The target is 5-carboxymethyl-2-hydroxymuconate isomerase from Roseobacteraceae.

Target sequence: MPLLSITVHQDIWPACQEDLTEALPAIRQMLCEKLAVGQEFASLTITPVFGLPDQIKVNGDLRVLGKESRGPEVLQDVAEALQTLLSKAASSHASVRITTMNPATYMAKR

Starting nanobody, numbered sequentially along the chain: QLQLVESGGGLVQAGGSLRLSCTASGRVYRAGWFRQGPGKEREFVARINVESGRIYYADSVKGRFTISRDNAKNTLYLQMNSLKSEDTAVYYCAARSEDSPSSLIREQSWGKGTRVTVSS

A model of the two together, with the target as the first chain:
């Protein structure tokens, strides 16, 4: 179950908020294709944040369940695609982090 | 590829006014102005969503700058009033074309810029 949290520095939020919001369906499609999940299982949110002025202004934090089909090569491909989509939509360099959650200790109630 | 040509830059005294123009080679979906001052990163100034009519301004220019469009001429304007020395920058027009904004992500197109110098 992919969970993508996008944070955008308040200073660039007015410039990119509409473009990032419009990009969410394409980002979801990419995640669902590369991770082999239905769209109803992917959650994407954008949050404007305050931060230091010299830090990267767009961050994608992706959490996925660990599976044998999701080895390092697949996750690297997802990270590169996600960084590209976020950076283009925001017109700003984006950072991406992917955390693999352990299915044995993961719990979610939908 | 969308082409954008800015004009209207120049030297102006503090407190003065200047109007920038940007002519696009095709229809635009979202268009706006960014600027880059000496030794600084490029920063957002103003943007208009052509479809909704929504307009956004950077806090530093609210109340002084006005973005507008002439749809018949594919031209975007930036009226700059009450200019300050910190408004000195190269001003860039930026836009996305109207094709495929909802299904594909593409980078904004950028003009070459027009220089604005505000003297004290």
């Amino acid at each position: 179950m992919p969970l993508l949290s996008i944070t955008v520095h308040q200073d660039i939020w007015p410039a990119c908020q509409e473009d990032l919001t419009e990009a969410l369906p394409a980002i979801r499609q990419m995640l669902c294709e590369k991770l082999a999940v239905g769209q109803e299982f992917a959650s994407l949110t954008i949050t404007p944040v305050f931060g230091l002025p010299d830090q990267i202004k767009v961050n994608g934090d992706l959490r996925v369940l660990g599976k044998e089909s999701r080895g390092p090569e697949v996750l690297q491909d997802v990270a590169e695609a996600l960084q590209t989509l976020l950076s283009k939509a925001a017109s700003s360099h984006a950072s991406v982090r992917i955390t693999t959650m352990n299915p044995a200790t993961y719990m979610a109630k939908r | 590829q969308l082409q954008l040509v800015e004009s209207g830059g120049g030297l102006v005294q503090a407190g003065g006014s200047l109007r920038l123009s940007c002519t696009a080679s095709g229809r635009v979906y979202r268009a706006g102005w960014f600027r880059q001052g000496p030794g600084k990163e490029r920063e957002f100034v103003a943007r208009i969503n052509v479809e909704s009519g929504r307009i956004y301004y950077a806090d530093s220019v609210k109340g002084r700058f006005t973005i507008s469009r002439d749809n018949a001429k594919n031209t975007l304007y930036l009226q700059m009033n009450s200019l300050k020395s910190e408004d000195t920058a190269v001003y860039y027009c930026a836009a996305r074309s109207e094709d495929s904004p909802s299904s594909l992500i593409r980078e904004q197109s950028w003009g070459k810029g027009t220089r604005v110098t505000v003297s004290s």

All structures and effects on binding are predictions from computer models, not measurements.

Trial 1 swaps Asn49→Gly/Tyr56→Phe in the nanobody. Both original residues hydrogen-bond to target Glu18 and lie against it, and Tyr56 also touches target Gln17. Predicted affinity falls. The variant cannot be placed reliably, but neither replacement has a polar side chain, so lost hydrogen bonds are a plausible cause.

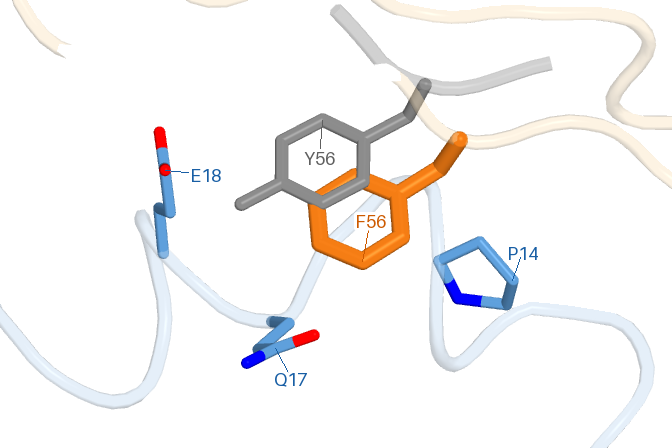
Tyr56→Phe, with the old side chain gray, the new one orange, and target Pro14, Gln17 and Glu18 blue. Each close-up shows one of several predicted models, with close polar atoms joined by dashes; the text goes by what most predictions agree on, which may be fewer bonds.

Trial 2 makes Ile105→Val/Gln108→Leu. Ile105 rests on a largely nonpolar helical patch of target Ala23, Ala26, Leu85, Lys88 and Ala89, while Gln108 hydrogen-bonds to Ser91 in a target loop. The pair is predicted to weaken binding. Its contacts are uncertain, and either valine's shorter reach or leucine's lack of a polar group could be responsible.

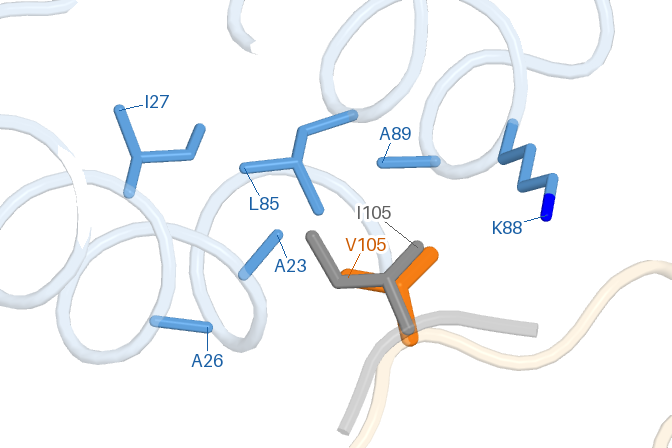
Ile105→Val beside target Ala23, Ala26, Leu85, Lys88 and Ala89.

In trial 3, Tyr56→Met/Gln108→Thr changes the hydrogen-bond partners of target Glu18 and Ser91, respectively. This is expected to hurt. No dependable pose emerges, though methionine lacks tyrosine's hydroxyl and threonine may be too short to stand in for glutamine.

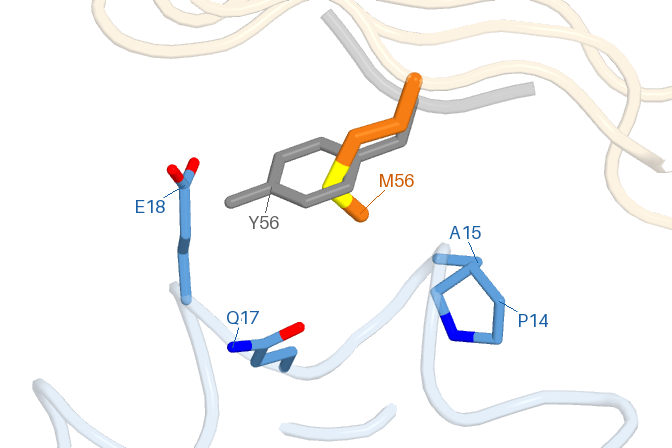
Tyr56→Met near target Pro14, Ala15, Gln17 and Glu18.

Trial 4 tests Asn49→Tyr alone, replacing the small amide that bonds to target Glu18. The swap is predicted to destabilize the complex. The new geometry is unresolved, but a bulky ring may not fit where asparagine did.

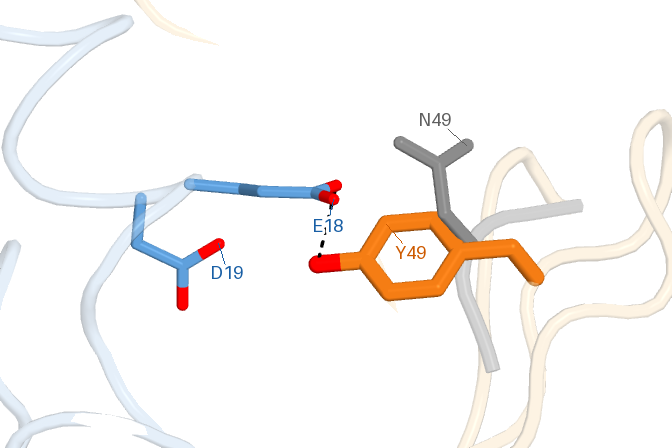
Asn49→Tyr with target Glu18 and Asp19.

Trial 5 introduces Ser103→Phe where serine only grazes target Ala26. Predicted affinity is essentially unchanged, and the starting design remains the running best. Without a trustworthy pose, it is unclear whether the ring finds a partner.

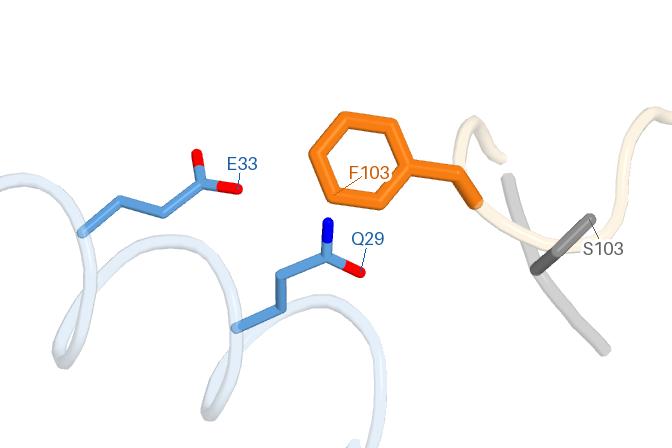
Ser103→Phe, overlaid on the earlier pose, near target Gln29 and Glu33.

Trial 6, Arg54→Tyr, replaces a residue that forms a salt bridge with target Glu18. Predicted affinity falls. Tyrosine's contacts cannot be assigned, but losing a positive charge beside an acidic surface is a likely cost.

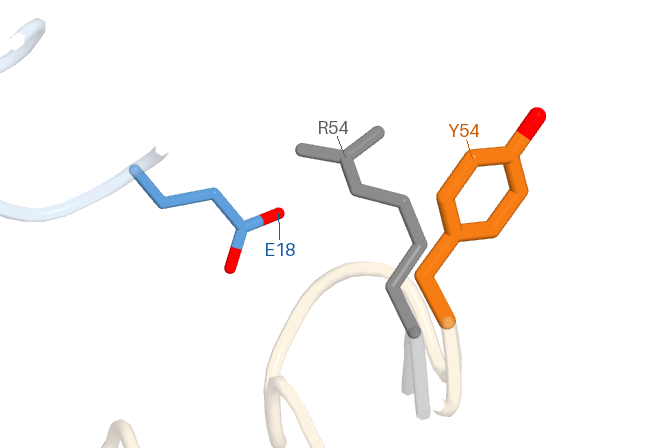
Arg54→Tyr beside target Glu18.

Trial 7 combines Ser52→Met/Arg54→Asn. Ser52 brushes target Glu18, the salt-bridge partner of Arg54. Together the swaps are predicted to weaken binding. The pose is uncertain, and although charge loss would fit both this trial and the previous one, methionine may contribute too.

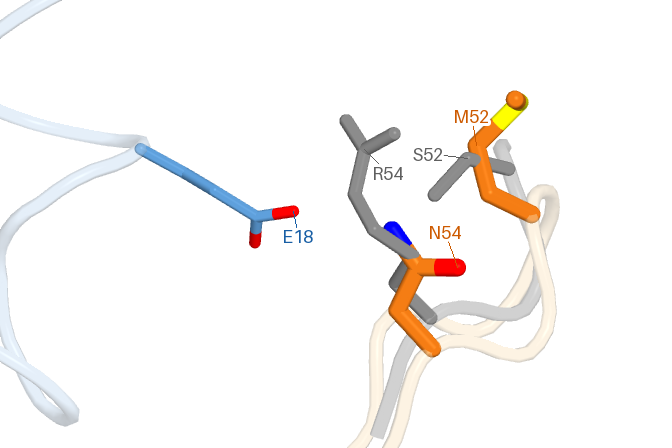
Ser52→Met/Arg54→Asn around target Glu18.

Trial 8 makes Arg30→Tyr/Ile105→Val. Arg30 forms salt bridges with Glu18, Asp19 and Glu22 on a helical stretch of the target, and Ile105 covers the nonpolar patch. The combination is expected to hurt. No reliable structure shows why, though a neutral ring seems a poor substitute for a cation amid carboxylates.

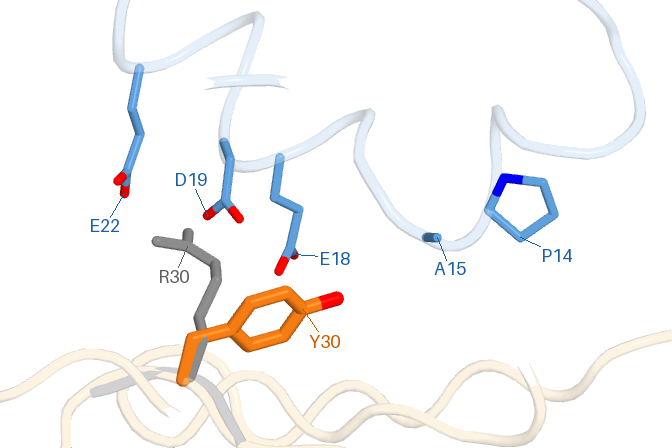
Arg30→Tyr, overlaid on the earlier pose, facing target Glu18, Asp19 and Glu22.

In trial 9, Arg30→Lys/Arg96→Asn alters that same arginine and another that lies against target Asp19 in a salt bridge. These swaps are predicted to destabilize the complex. Their contacts are unknown, but asparagine removes a charge, and lysine may span neighboring acids less well than arginine's broad guanidinium group.

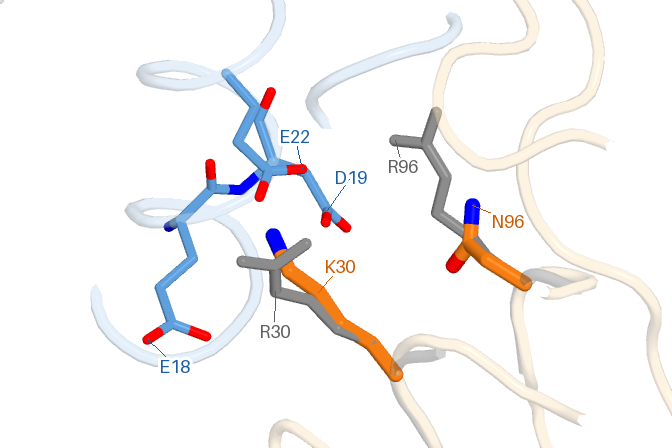
Arg30→Lys/Arg96→Asn, overlaid on the earlier pose, with target Glu18, Asp19 and Glu22.

Trial 10 returns to the amide bonded to target Glu18 with Asn49→Arg. Predicted affinity falls, and the variant has no well-defined pose. Positive charge near an acid is evidently not enough. The results with glycine, tyrosine and arginine all fit a preference for a compact polar side chain here.

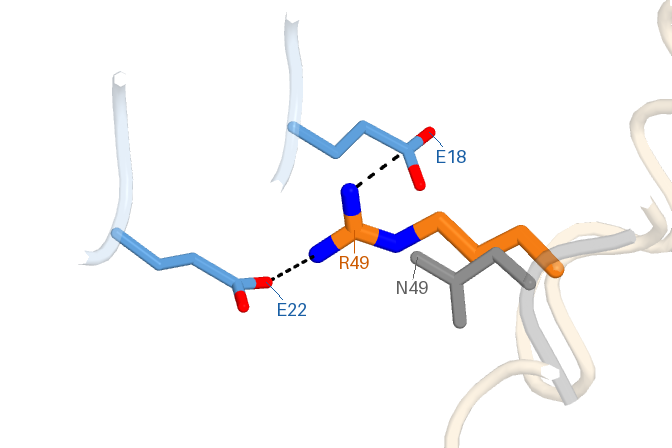
Asn49→Arg near target Glu18 and Glu22.

Trial 11 tries Tyr56→Lys/Arg96→Tyr. Tyr56 touches target Gln17 and Glu18, while Arg96 pairs with target Asp19. The change is predicted to weaken binding. The new arrangement is uncertain, but net charge is preserved, which suggests that the placement of charges and hydrogen-bond donors matters.

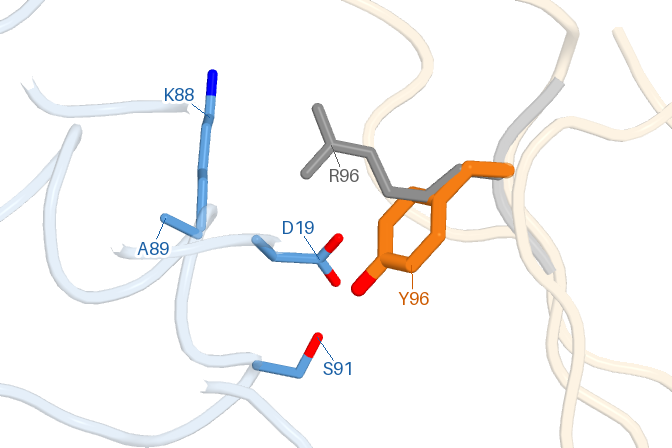
Arg96→Tyr, overlaid on the earlier pose, among target Asp19, Lys88, Ala89 and Ser91.

Trial 12 pairs Arg30→Lys/Ser102→Asp. Arg30 engages the target's acidic cluster, whereas Ser102 has no consistent partner. This is expected to hurt, so the starting design is still the running best. With no dependable pose, poorer bridging by lysine cannot be separated from possible repulsion of the added aspartate.

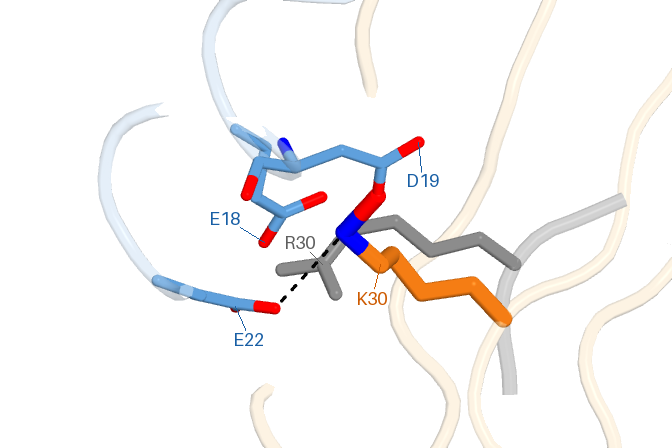
Arg30→Lys facing target Glu18, Asp19 and Glu22.

Trial 13 makes Asp99→Arg at a position with no lasting target contact. Predicted affinity rises, and the variant becomes the running best. Arg99 only skims target Glu22, so direct contact explains little. Reversing the charge probably improves longer-range attraction to the acidic cluster.

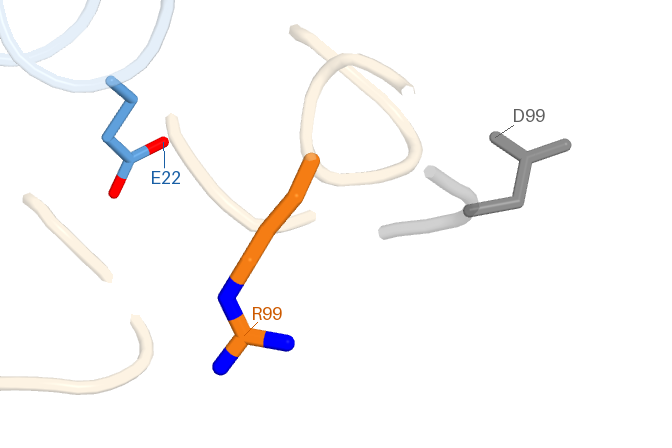
Asp99→Arg near target Glu22, with the earlier binder overlaid on the variant's pose.

Trial 14 adds Tyr29→Lys/Ser103→Phe. Tyr29 hydrogen-bonds to target Glu22 in the starting model but has no steady partner in the running best, where Ser103 lightly touches target Ala26 and Gln29. The pair is predicted to stabilize the complex, and both swaps are kept.

Lys29 forms a salt bridge with target Glu22, while Phe103 merely grazes target Ala26. Elsewhere, binder Arg30 settles against target Asp19 but loses its salt bridge to Glu18, and binder Arg96 gains a hydrogen bond to target Ser91. The new charge pair is a plausible explanation, since Ser103→Phe alone changes little in trial 5, but that test uses a different background.

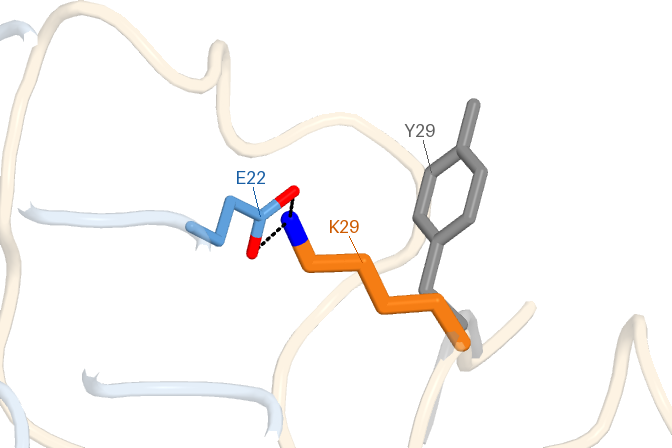
Tyr29→Lys beside target Glu22.

Trial 15 tests Gln108→Leu by itself, replacing the amide that hydrogen-bonds to target Ser91. Predicted affinity falls sharply, so glutamine stays. The variant cannot be positioned with confidence. Leucine is similar in size but nonpolar, which points to the hydrogen bond as an important anchor.

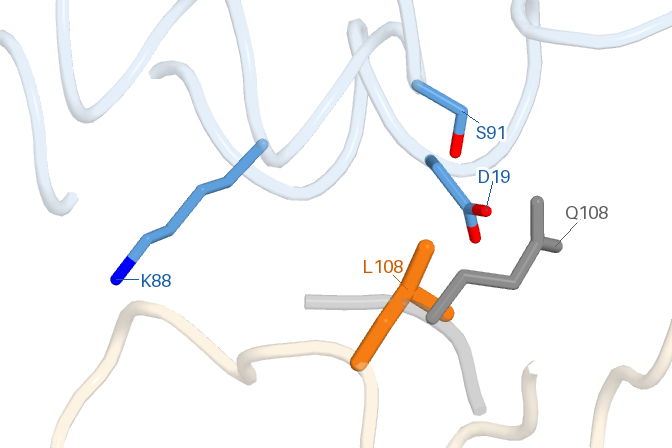
Gln108→Leu with target Asp19, Lys88 and Ser91.

Trial 16 makes Ile105→Val/Arg106→Thr. Ile105 sits on the nonpolar patch, and Arg106 just reaches target Lys88. The swaps are expected to help, and both join the running best. Val105 retains target Ala23, Leu85, Lys88 and Ala89 but gives up Ala26, while Thr106 stays in marginal contact with Lys88. These contacts do not explain the gain, although removing a cation near lysine may ease repulsion. Valine's acceptance here suggests that its companion swaps may have caused the losses in trials 2 and 8.

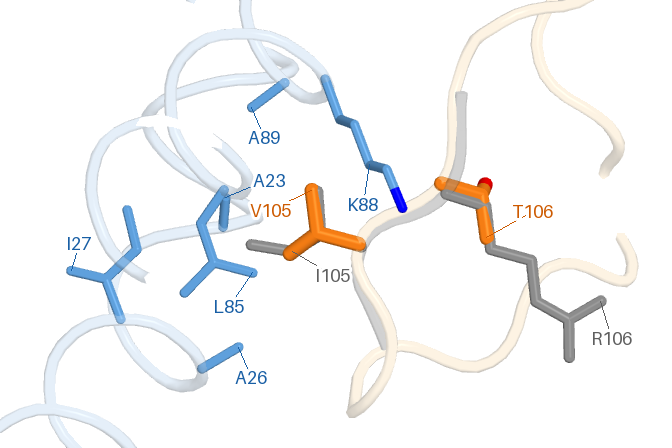
Ile105→Val/Arg106→Thr against target Ala23, Ala26, Leu85, Lys88 and Ala89.

Trial 17 isolates Arg30→Tyr. The arginine now leans on target Glu18 and forms salt bridges with Asp19 and Glu22. The swap is predicted to weaken binding greatly and is dropped. Tyr30 lies against the same acids and hydrogen-bonds to Glu22, and binder Phe103 gains contact with target Pro25. Close packing apparently cannot make up for the missing salt bridges.

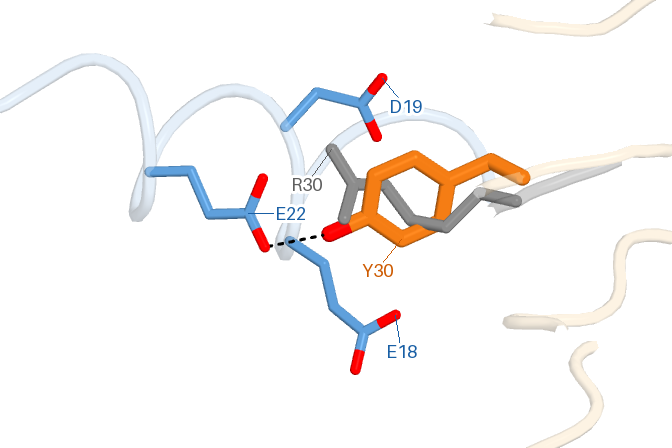
Arg30→Tyr among target Glu18, Asp19 and Glu22.

Trial 18 applies Val105→Ile/Thr106→Asp, changing the valine on the nonpolar patch and the threonine that brushes target Lys88. Predicted affinity falls, and neither swap is kept. Ile105 regains target Ala26, while Asp106 only skims Lys88 without forming a salt bridge. The contacts give no clear cause, though extra negative charge may be unfavorable near this acidic site.

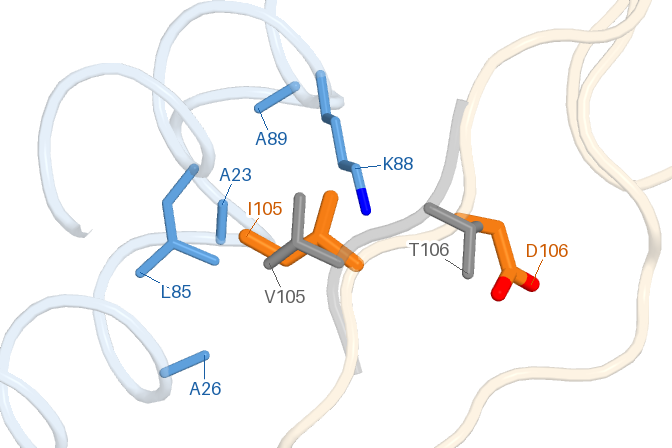
Val105→Ile/Thr106→Asp beside target Ala23, Ala26, Leu85, Lys88 and Ala89.

The best design overall comes from trial 16 and carries Tyr29→Lys/Asp99→Arg/Ser103→Phe/Ile105→Val/Arg106→Thr. Its predicted affinity is far above that of the starting nanobody, and its interface is modelled with moderate confidence.

Final sequence: QLQLVESGGGLVQAGGSLRLSCTASGRVKRAGWFRQGPGKEREFVARINVESGRIYYADSVKGRFTISRDNAKNTLYLQMNSLKSEDTAVYYCAARSERSPSFLVTEQSWGKGTRVTVSS

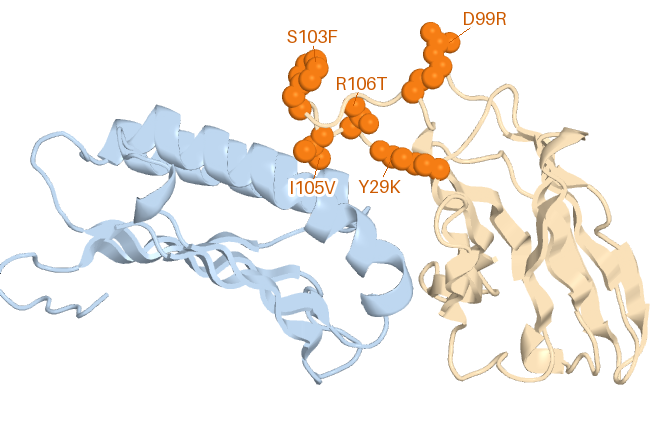
The final complex, with the target pale blue, the binder pale orange and the side chains that differ from the start as orange spheres.

Against this target, the predictions favor well-placed positive charge facing its Glu18, Asp19 and Glu22. On the binder, that means salt bridges from Lys29, Arg47, Arg96 and especially Arg30, with Arg99 nearby. Arg54 is also favored over the replacements tried, although its salt bridge is absent from the final model. Hydrogen bonds appear to need particular side chains: compact Asn49 and hydroxyl-bearing Tyr56 for target Glu18, and Gln108 for target Ser91.

The models also favor a branched aliphatic residue at binder position 105 against the patch around target Ala23 and Leu85, with Val105 and Thr106 the best pairing tried. Binder Phe34 and Phe44 cover target Ala15, though they, like Arg47, are untested. The predictions argue against neutralizing Arg30, making position 108 nonpolar or enlarging position 49, and, more tentatively, against acidic residues in the binder loop from position 99 to 106.